The surface that this nanobody covers on endoribonuclease YbeY from Elusimicrobiota is mostly helical, formed by a stretch near the N terminus and another that runs into the C-terminal tail. It presents nonpolar side chains bordered by lysines. All structures and binding outcomes here are computed predictions, and none comes from an assay.

Target: MKKDNNIINFVNFPKQHVPLLKIAAATVLKSEKIKRYQVNFIMVDDKEIRKLNTKYRKIKRITDVISFLVVPEFFMGDIYISKTRSQEQAKEYSNTWQQELAYLVIHGLLHLCGYTDYDAVNKTKMFTKQDKIFKCLFYRL

Starting nanobody: QLQLVESGGGLVQAGGSMRLSCAASRNIDDFLMGWHRQAPGKQRELVAKIYEDVTIYADSVKGRFTISRDNTKNTVYLQMNSLKVEDTAVYYCAAFDVPILEIYWGQGTQVTVSS

Numbering is sequential along each chain and follows no antibody scheme. Each trial alters the baseline, meaning the best design so far, which is initially the starting nanobody. Edited residues always belong to the binder, and the residues they touch belong to the target.

The first trial combines p.Phe31Tyr, p.Ile56Val and p.Pro99Leu. Phe31 in CDR1 has no stable contact, Ile56 in CDR2 rests on target Pro19, Leu20 and Ile23, and Pro99 in CDR3 grazes Lys30 and Ser31. The variant underperforms in silico and is dropped. Tyr31 remains unengaged, Val56 loses Ile23 and Leu99 leans on Lys30, while binder Leu101 leaves Ser31. The lost packing may matter, but no single edit can be blamed.

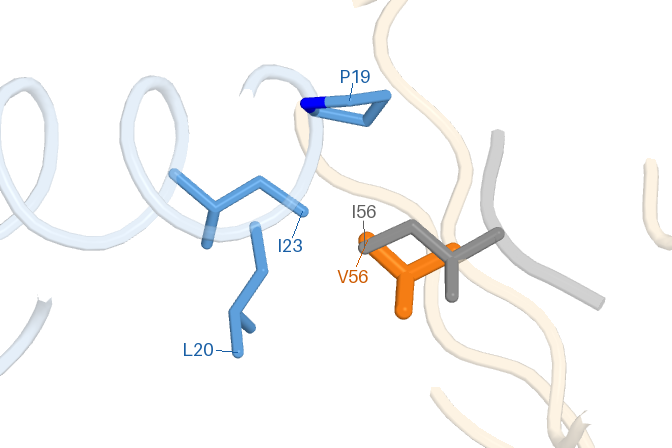
The p.Ile56Val site, with the old side chain in gray, the new one in orange, and target Pro19, Leu20 and Ile23 in blue. Here and below, any dashes link polar atoms that lie close in one sampled model; the text counts only contacts that most of the models share.

Trial 2 joins p.Ile56Val to the CDR3 edits p.Phe96Leu and p.Val98Gln. Ile56 covers target Pro19, Leu20 and Ile23, Phe96 lies against Thr27 and Cys136, and Val98 meets Thr27 and Lys30. This set is predicted to stabilize the complex greatly and becomes the baseline. Val56 gives up Ile23 and Leu96 gives up Thr27, whereas Gln98 keeps the valine's packing and adds a hydrogen bond to Thr27. Binder Tyr51 also gains packing and a hydrogen bond with Lys30. Better pairing of these polar groups plausibly helps, although the edits are not separated.

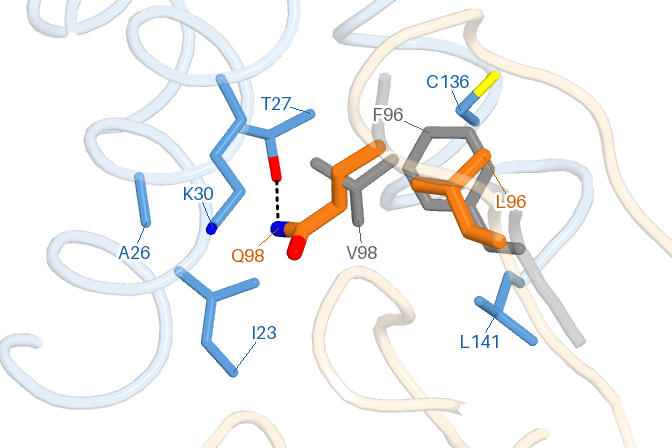
The p.Val98Gln and p.Phe96Leu sites with target Thr27, Lys30 and Cys136.

In trial 3, p.Leu101Ile changes a CDR3 leucine seated among target Ser31, Lys132 and Ile133. The prediction is a strongly destabilized complex. Ile101 nevertheless retains those neighbors and adds Lys129 and Cys136, and the backbone of binder Ile100 hydrogen-bonds to Lys132. The contacts do not explain the loss, though branching next to the backbone may suit this loop poorly.

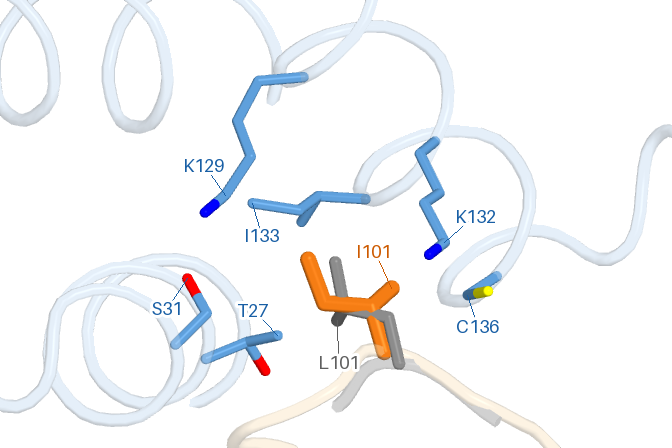
The p.Leu101Ile site among target Ser31, Lys129, Lys132, Ile133 and Cys136.

Trial 4 makes p.Leu32Phe, p.Lys49Thr and p.Ile103Phe. Leu32 in CDR1 touches target Ile23 and Leu141, Lys49 in CDR2 hydrogen-bonds to the Leu137 backbone, and Ile103 in CDR3 lies against Arg140. In silico, the variant underperforms by a wide margin. It cannot be placed reliably on the target, so its contacts are unknown. Added bulk and a threonine too short for the lysine's bond are both possible causes.

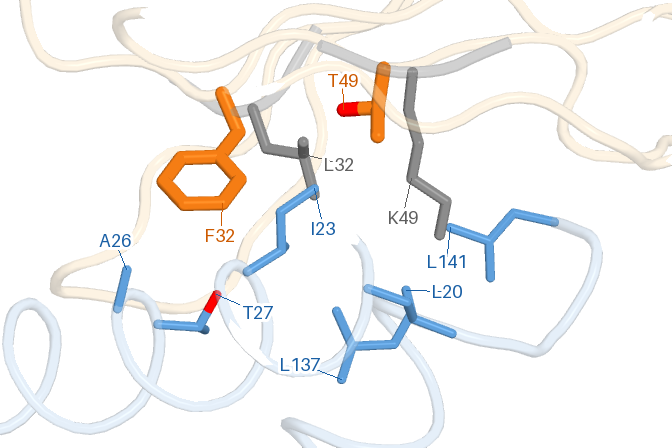
The p.Leu32Phe and p.Lys49Thr sites with target Ile23, Leu137 and Leu141.

Trial 5 applies p.Tyr51Leu to a CDR2 residue that contacts target Ala26 and Lys30 and hydrogen-bonds to the latter. Predicted stability is essentially unchanged, and the baseline keeps its tyrosine. Leu51 settles against Ile23, while binder Gln98 picks up a hydrogen bond to Lys30, which may compensate for the missing hydroxyl.

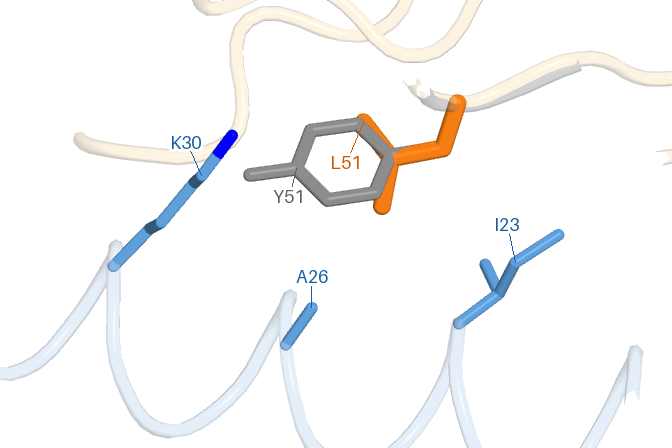
The p.Tyr51Leu site beside target Ile23, Ala26 and Lys30.

Trial 6 makes p.Leu32Phe alone, replacing the leucine that touches target Ile23 and Leu141. The edit is predicted to destabilize the complex severely. No dependable binding arrangement emerges, perhaps because the ring is too large for the space. This edit could by itself account for trial 4, which therefore says little about binder positions 49 and 103.

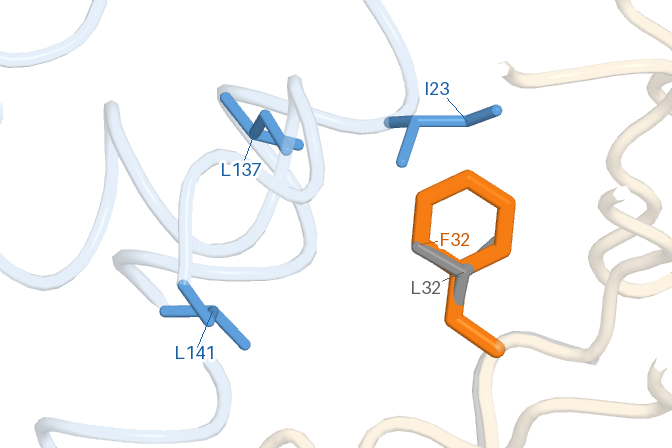
The p.Leu32Phe site with target Ile23, Leu137 and Leu141.

In trial 7, p.Leu101Val shortens the side chain lying against target Ser31, Lys132 and Ile133. The design underperforms heavily in silico, and its position on the target is unresolved. Valine, like isoleucine, branches at the beta carbon, so the site seems to need leucine's shape as well as its nonpolar character.

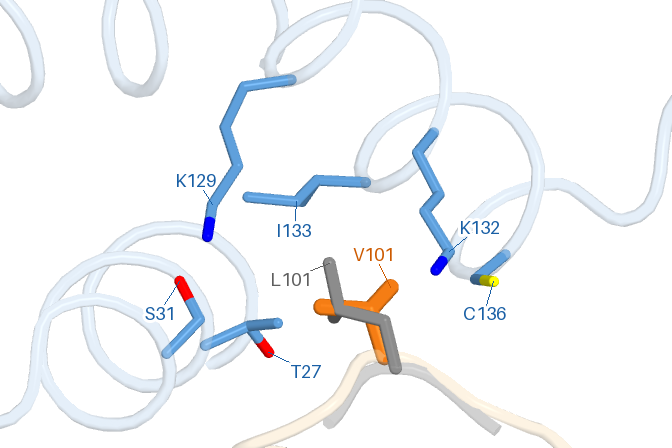
The p.Leu101Val site with target Ser31, Lys132 and Ile133.

Trial 8 brings together p.Leu32Lys, p.Tyr51Trp and p.Ile103Asn. Leu32 contacts target Ile23 and Leu141, Tyr51 engages Ala26 and Lys30, and Ile103 meets Arg140. A large destabilization is predicted, with no trustworthy picture of the interface. Placing a charge against nonpolar Ile23 could be costly, but the larger ring and the polar asparagine may also contribute.

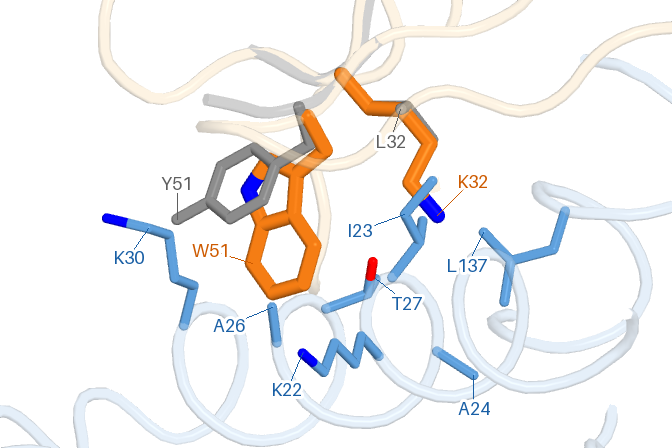
The p.Tyr51Trp and p.Leu32Lys edits, overlaid on the baseline pose, near target Ile23, Ala26 and Lys30.

Trial 9 consists of p.Asp30Asn, p.Val56Leu and p.Ala95Glu. Binder Asp30 in CDR1 forms a salt bridge with target Lys30, Val56 rests on Pro19 and Leu20, and Ala95 only brushes Leu141. The combination underperforms in silico. Asn30 has a backbone hydrogen bond to Lys30 in place of the salt bridge, Leu56 holds only Leu20, and Glu95 finds no lasting partner. Losing the charge pair or the Pro19 contact could explain the decline.

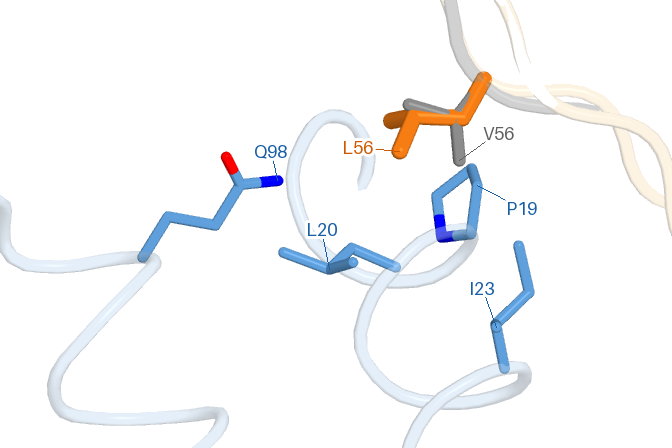
The p.Val56Leu site with target Pro19, Leu20 and Ile23.

Trial 10 introduces p.Leu32Trp, p.Leu96Asp and p.Gln98Asp. Leu32 sits against target Ile23 and Leu141, Leu96 against Cys136, and Gln98 against Lys30 and its hydrogen-bond partner Thr27. Together the edits are predicted to destabilize the complex greatly, and no contacts can be assigned with confidence. Tryptophan may crowd position 32, and the aspartates would pay for shedding water if buried, even with target lysines nearby.

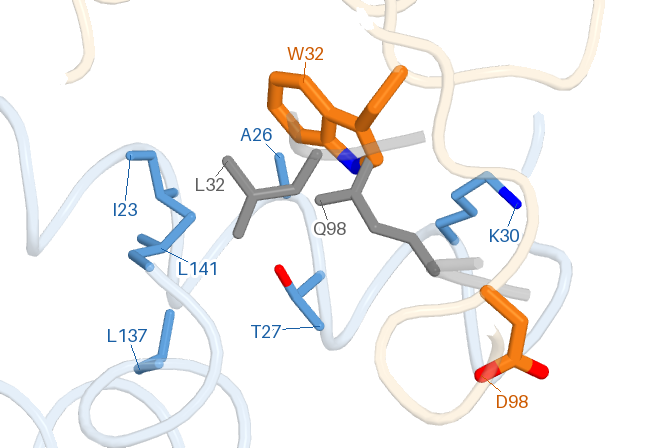
The p.Gln98Asp and p.Leu32Trp sites with target Ile23, Thr27, Lys30 and Leu141.

In trial 11 the edits are p.Leu32Phe, p.Val56Ile and p.Ile103Gln. Leu32 touches target Ile23 and Leu141, Val56 touches Pro19 and Leu20, and Ile103 touches Arg140. The variant underperforms sharply in silico. As with the earlier Phe32 designs, its placement is uncertain, which suggests that the accompanying edits do not make room for the ring.

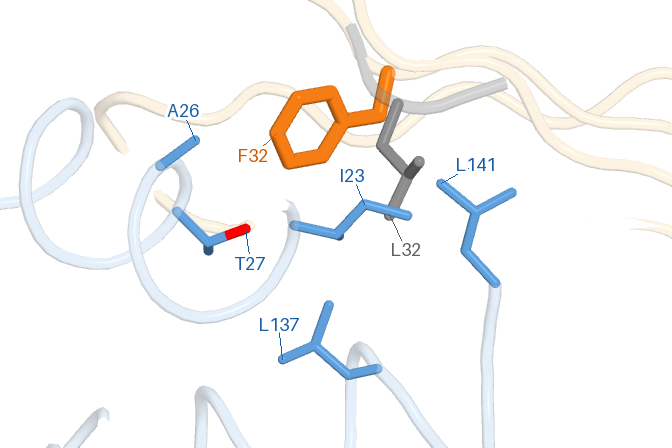
The p.Leu32Phe site among target Ile23, Ala26, Thr27, Leu137 and Leu141.

Trial 12 makes p.Leu32Val alone, again at the contact with target Ile23 and Leu141. This design outperforms the baseline in silico and replaces it. Val32 keeps Ile23 and releases Leu141, and binder Tyr51 stops packing against Lys30 while retaining its hydrogen bond. Since no contact is gained, the benefit may come from relief of crowding, in keeping with the results for larger residues here.

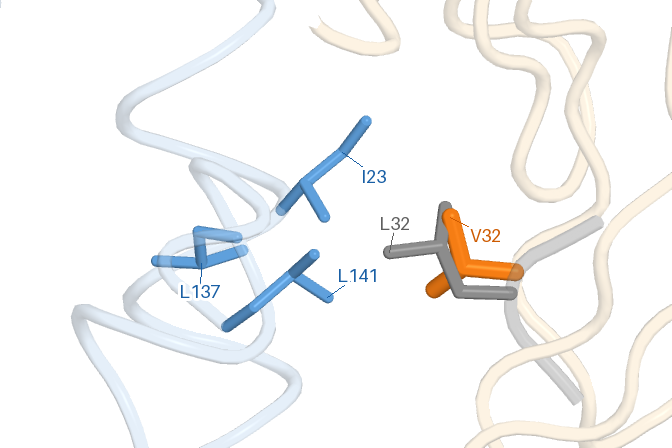
The p.Leu32Val site with target Ile23, Leu137 and Leu141.

In trial 13, p.Val56Asn replaces the valine resting on target Pro19 and Leu20. The edit is predicted to destabilize the complex. Asn56 retains only Leu20, and although binder Val54 gains Lys22, binder Tyr51 loses both Ile23 and its bond to Lys30. A polar amide probably suits this nonpolar patch less well and may shift CDR2.

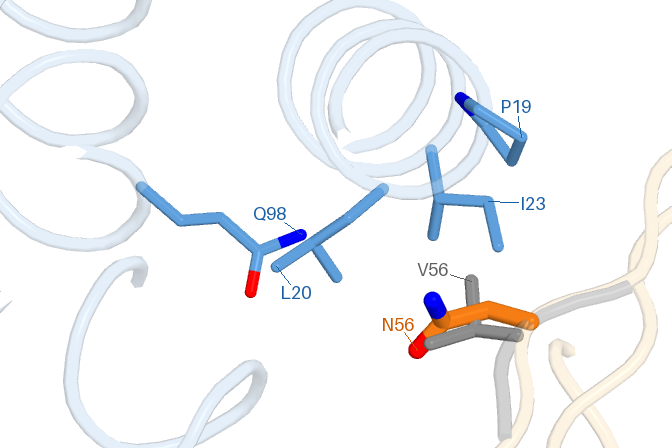
The p.Val56Asn site beside target Pro19, Leu20 and Ile23.

Trial 14 combines p.Tyr51Asp, p.Thr55Leu and p.Gln98Ala. Tyr51 lies on target Ile23 and Ala26 and bonds to Lys30, Thr55 skims Pro19, and Gln98 contacts Lys30 and bonds to Thr27. The result underperforms in silico. Asp51 keeps Ile23 and forms a salt bridge with Lys30, but binder Asp30 loses its own. Leu55 stays peripheral, and Ala98 packs without a hydrogen bond. Binder Lys49, Pro99 and Leu101 gain packing against Leu20, Lys30 and Cys136, respectively. With the salt bridge merely relocated, these gains may not repay the lost hydrogen bonds.

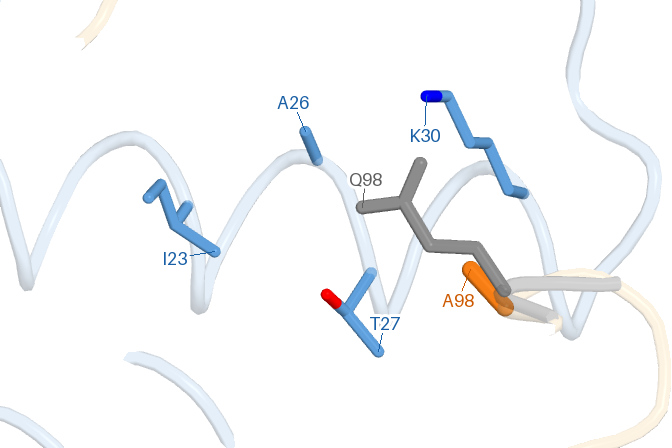
The p.Gln98Ala site with target Ile23, Ala26, Thr27 and Lys30.

Trial 15 makes p.Thr55Ser, p.Gln98Ile and p.Leu101Asp. Thr55 just reaches target Pro19, Gln98 engages Thr27 and Lys30, and Leu101 nestles among Ser31, Lys129, Lys132 and Ile133. The complex is predicted to be far less stable, and its geometry is unreliable. Isoleucine cannot supply glutamine's side-chain hydrogen bond, and aspartate is unlikely to replace leucine's packing, so either may be responsible.

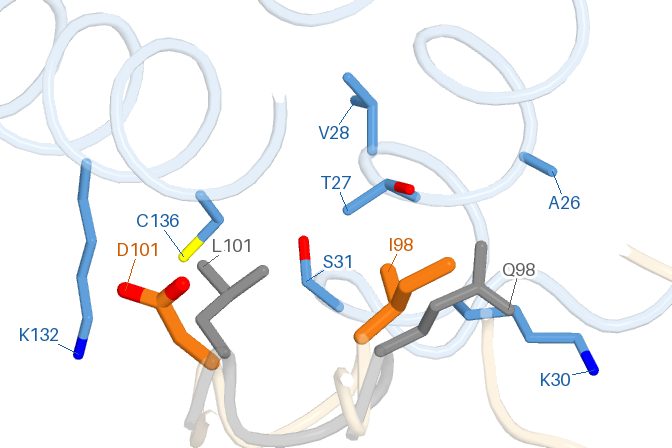
The p.Leu101Asp and p.Gln98Ile edits, overlaid on the baseline pose, near target Thr27, Lys30, Ser31 and Lys132.

Trial 16 applies p.Gln98Phe to the glutamine that lies along target Thr27 and Lys30 and hydrogen-bonds to Thr27. In silico it underperforms by a large margin. Phe98 touches the same residues without the bond, and binder Tyr51 loses its bond to Lys30, although the backbone of binder Ile100 gains one to Lys132. This isolated edit suggests that packing cannot substitute for the amide, though the ring's bulk may also count.

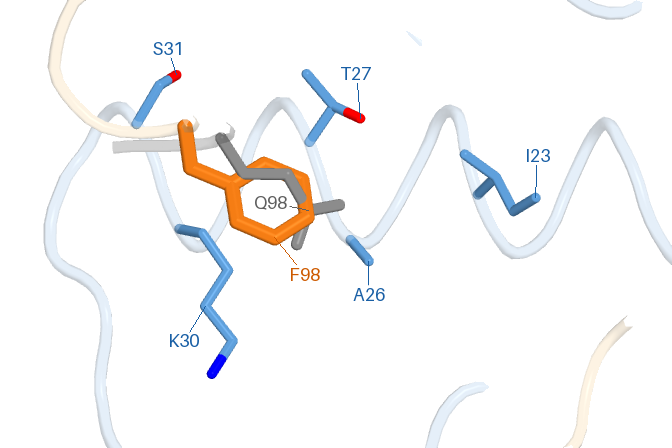
The p.Gln98Phe site with target Thr27, Lys30 and Ser31.

Trial 17 comprises p.Val32Leu, p.Gln98Val and p.Pro99Thr. Val32 touches target Ile23, Gln98 engages Thr27 and Lys30, and Pro99 grazes Lys30 and Ser31. These edits are predicted to destabilize the complex. Leu32 regains Leu141, which binder His36, Lys49 and Leu96 also now contact, and Thr99 remains marginal. Val98 keeps the packing but trades the Thr27 bond for a backbone-to-backbone bond with Ser31, while binder Tyr51 loses its bond to Lys30. Renewed crowding and the lost side-chain bonds may outweigh the added contact with the tail.

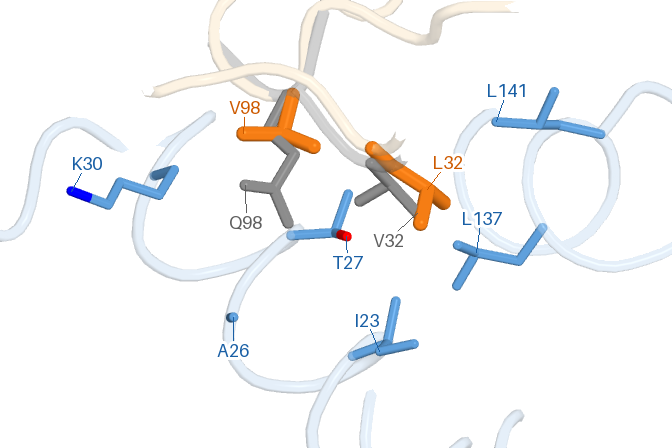
The p.Gln98Val and p.Val32Leu sites with target Ile23, Thr27, Lys30 and Leu141.

The best design overall is that of trial 12, carrying p.Leu32Val, p.Ile56Val, p.Phe96Leu and p.Val98Gln. It far outperforms the starting nanobody in silico, although its interface is predicted with only moderate confidence.

Final nanobody: QLQLVESGGGLVQAGGSMRLSCAASRNIDDFVMGWHRQAPGKQRELVAKIYEDVTVYADSVKGRFTISRDNTKNTVYLQMNSLKVEDTAVYYCAALDQPILEIYWGQGTQVTVSS

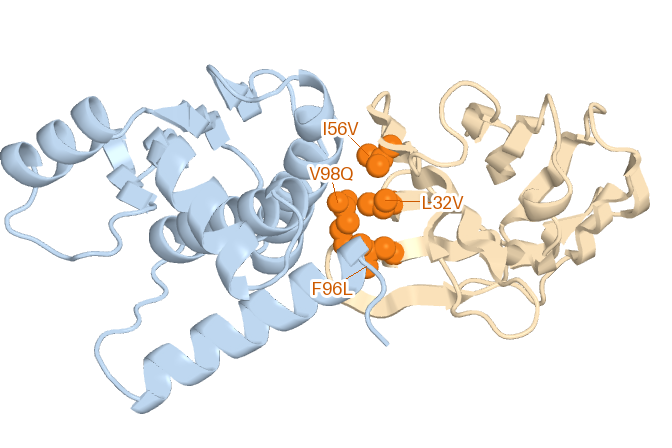
The whole final complex, with the target in pale blue, the binder in pale orange and the side chains that differ from the start as orange spheres.

Against this target, the predictions favor compact nonpolar side chains over Pro19, Leu20 and Ile23, supplied by binder Val32, Val54 and Val56. They favor polar partners for target Thr27 and Lys30: binder Gln98 hydrogen-bonds to the threonine, while binder Asp30 and Tyr51 engage the lysine, although leucine serves about as well at position 51. At binder position 101 they favor leucine, lodged between target Ser31 and the helix bearing Lys129, Lys132 and Ile133. Toward the target's tail, binder Lys49 bonds to the Leu137 backbone, and binder Leu96, Ile103, His36 and Trp105 collectively cover Cys136 and Tyr139, though none of these is tested alone.

The clearest substitutions to avoid in the binder, on these predictions, are phenylalanine at 32 or 98, beta-branched residues at 101 and asparagine at 56. Charges at 32, 96 and 101 also appear unfavorable, but are seen only alongside other edits. Extra contacts do not reliably improve predicted binding, which seems to depend more on side chains that fit the space and keep target Thr27 and Lys30 paired.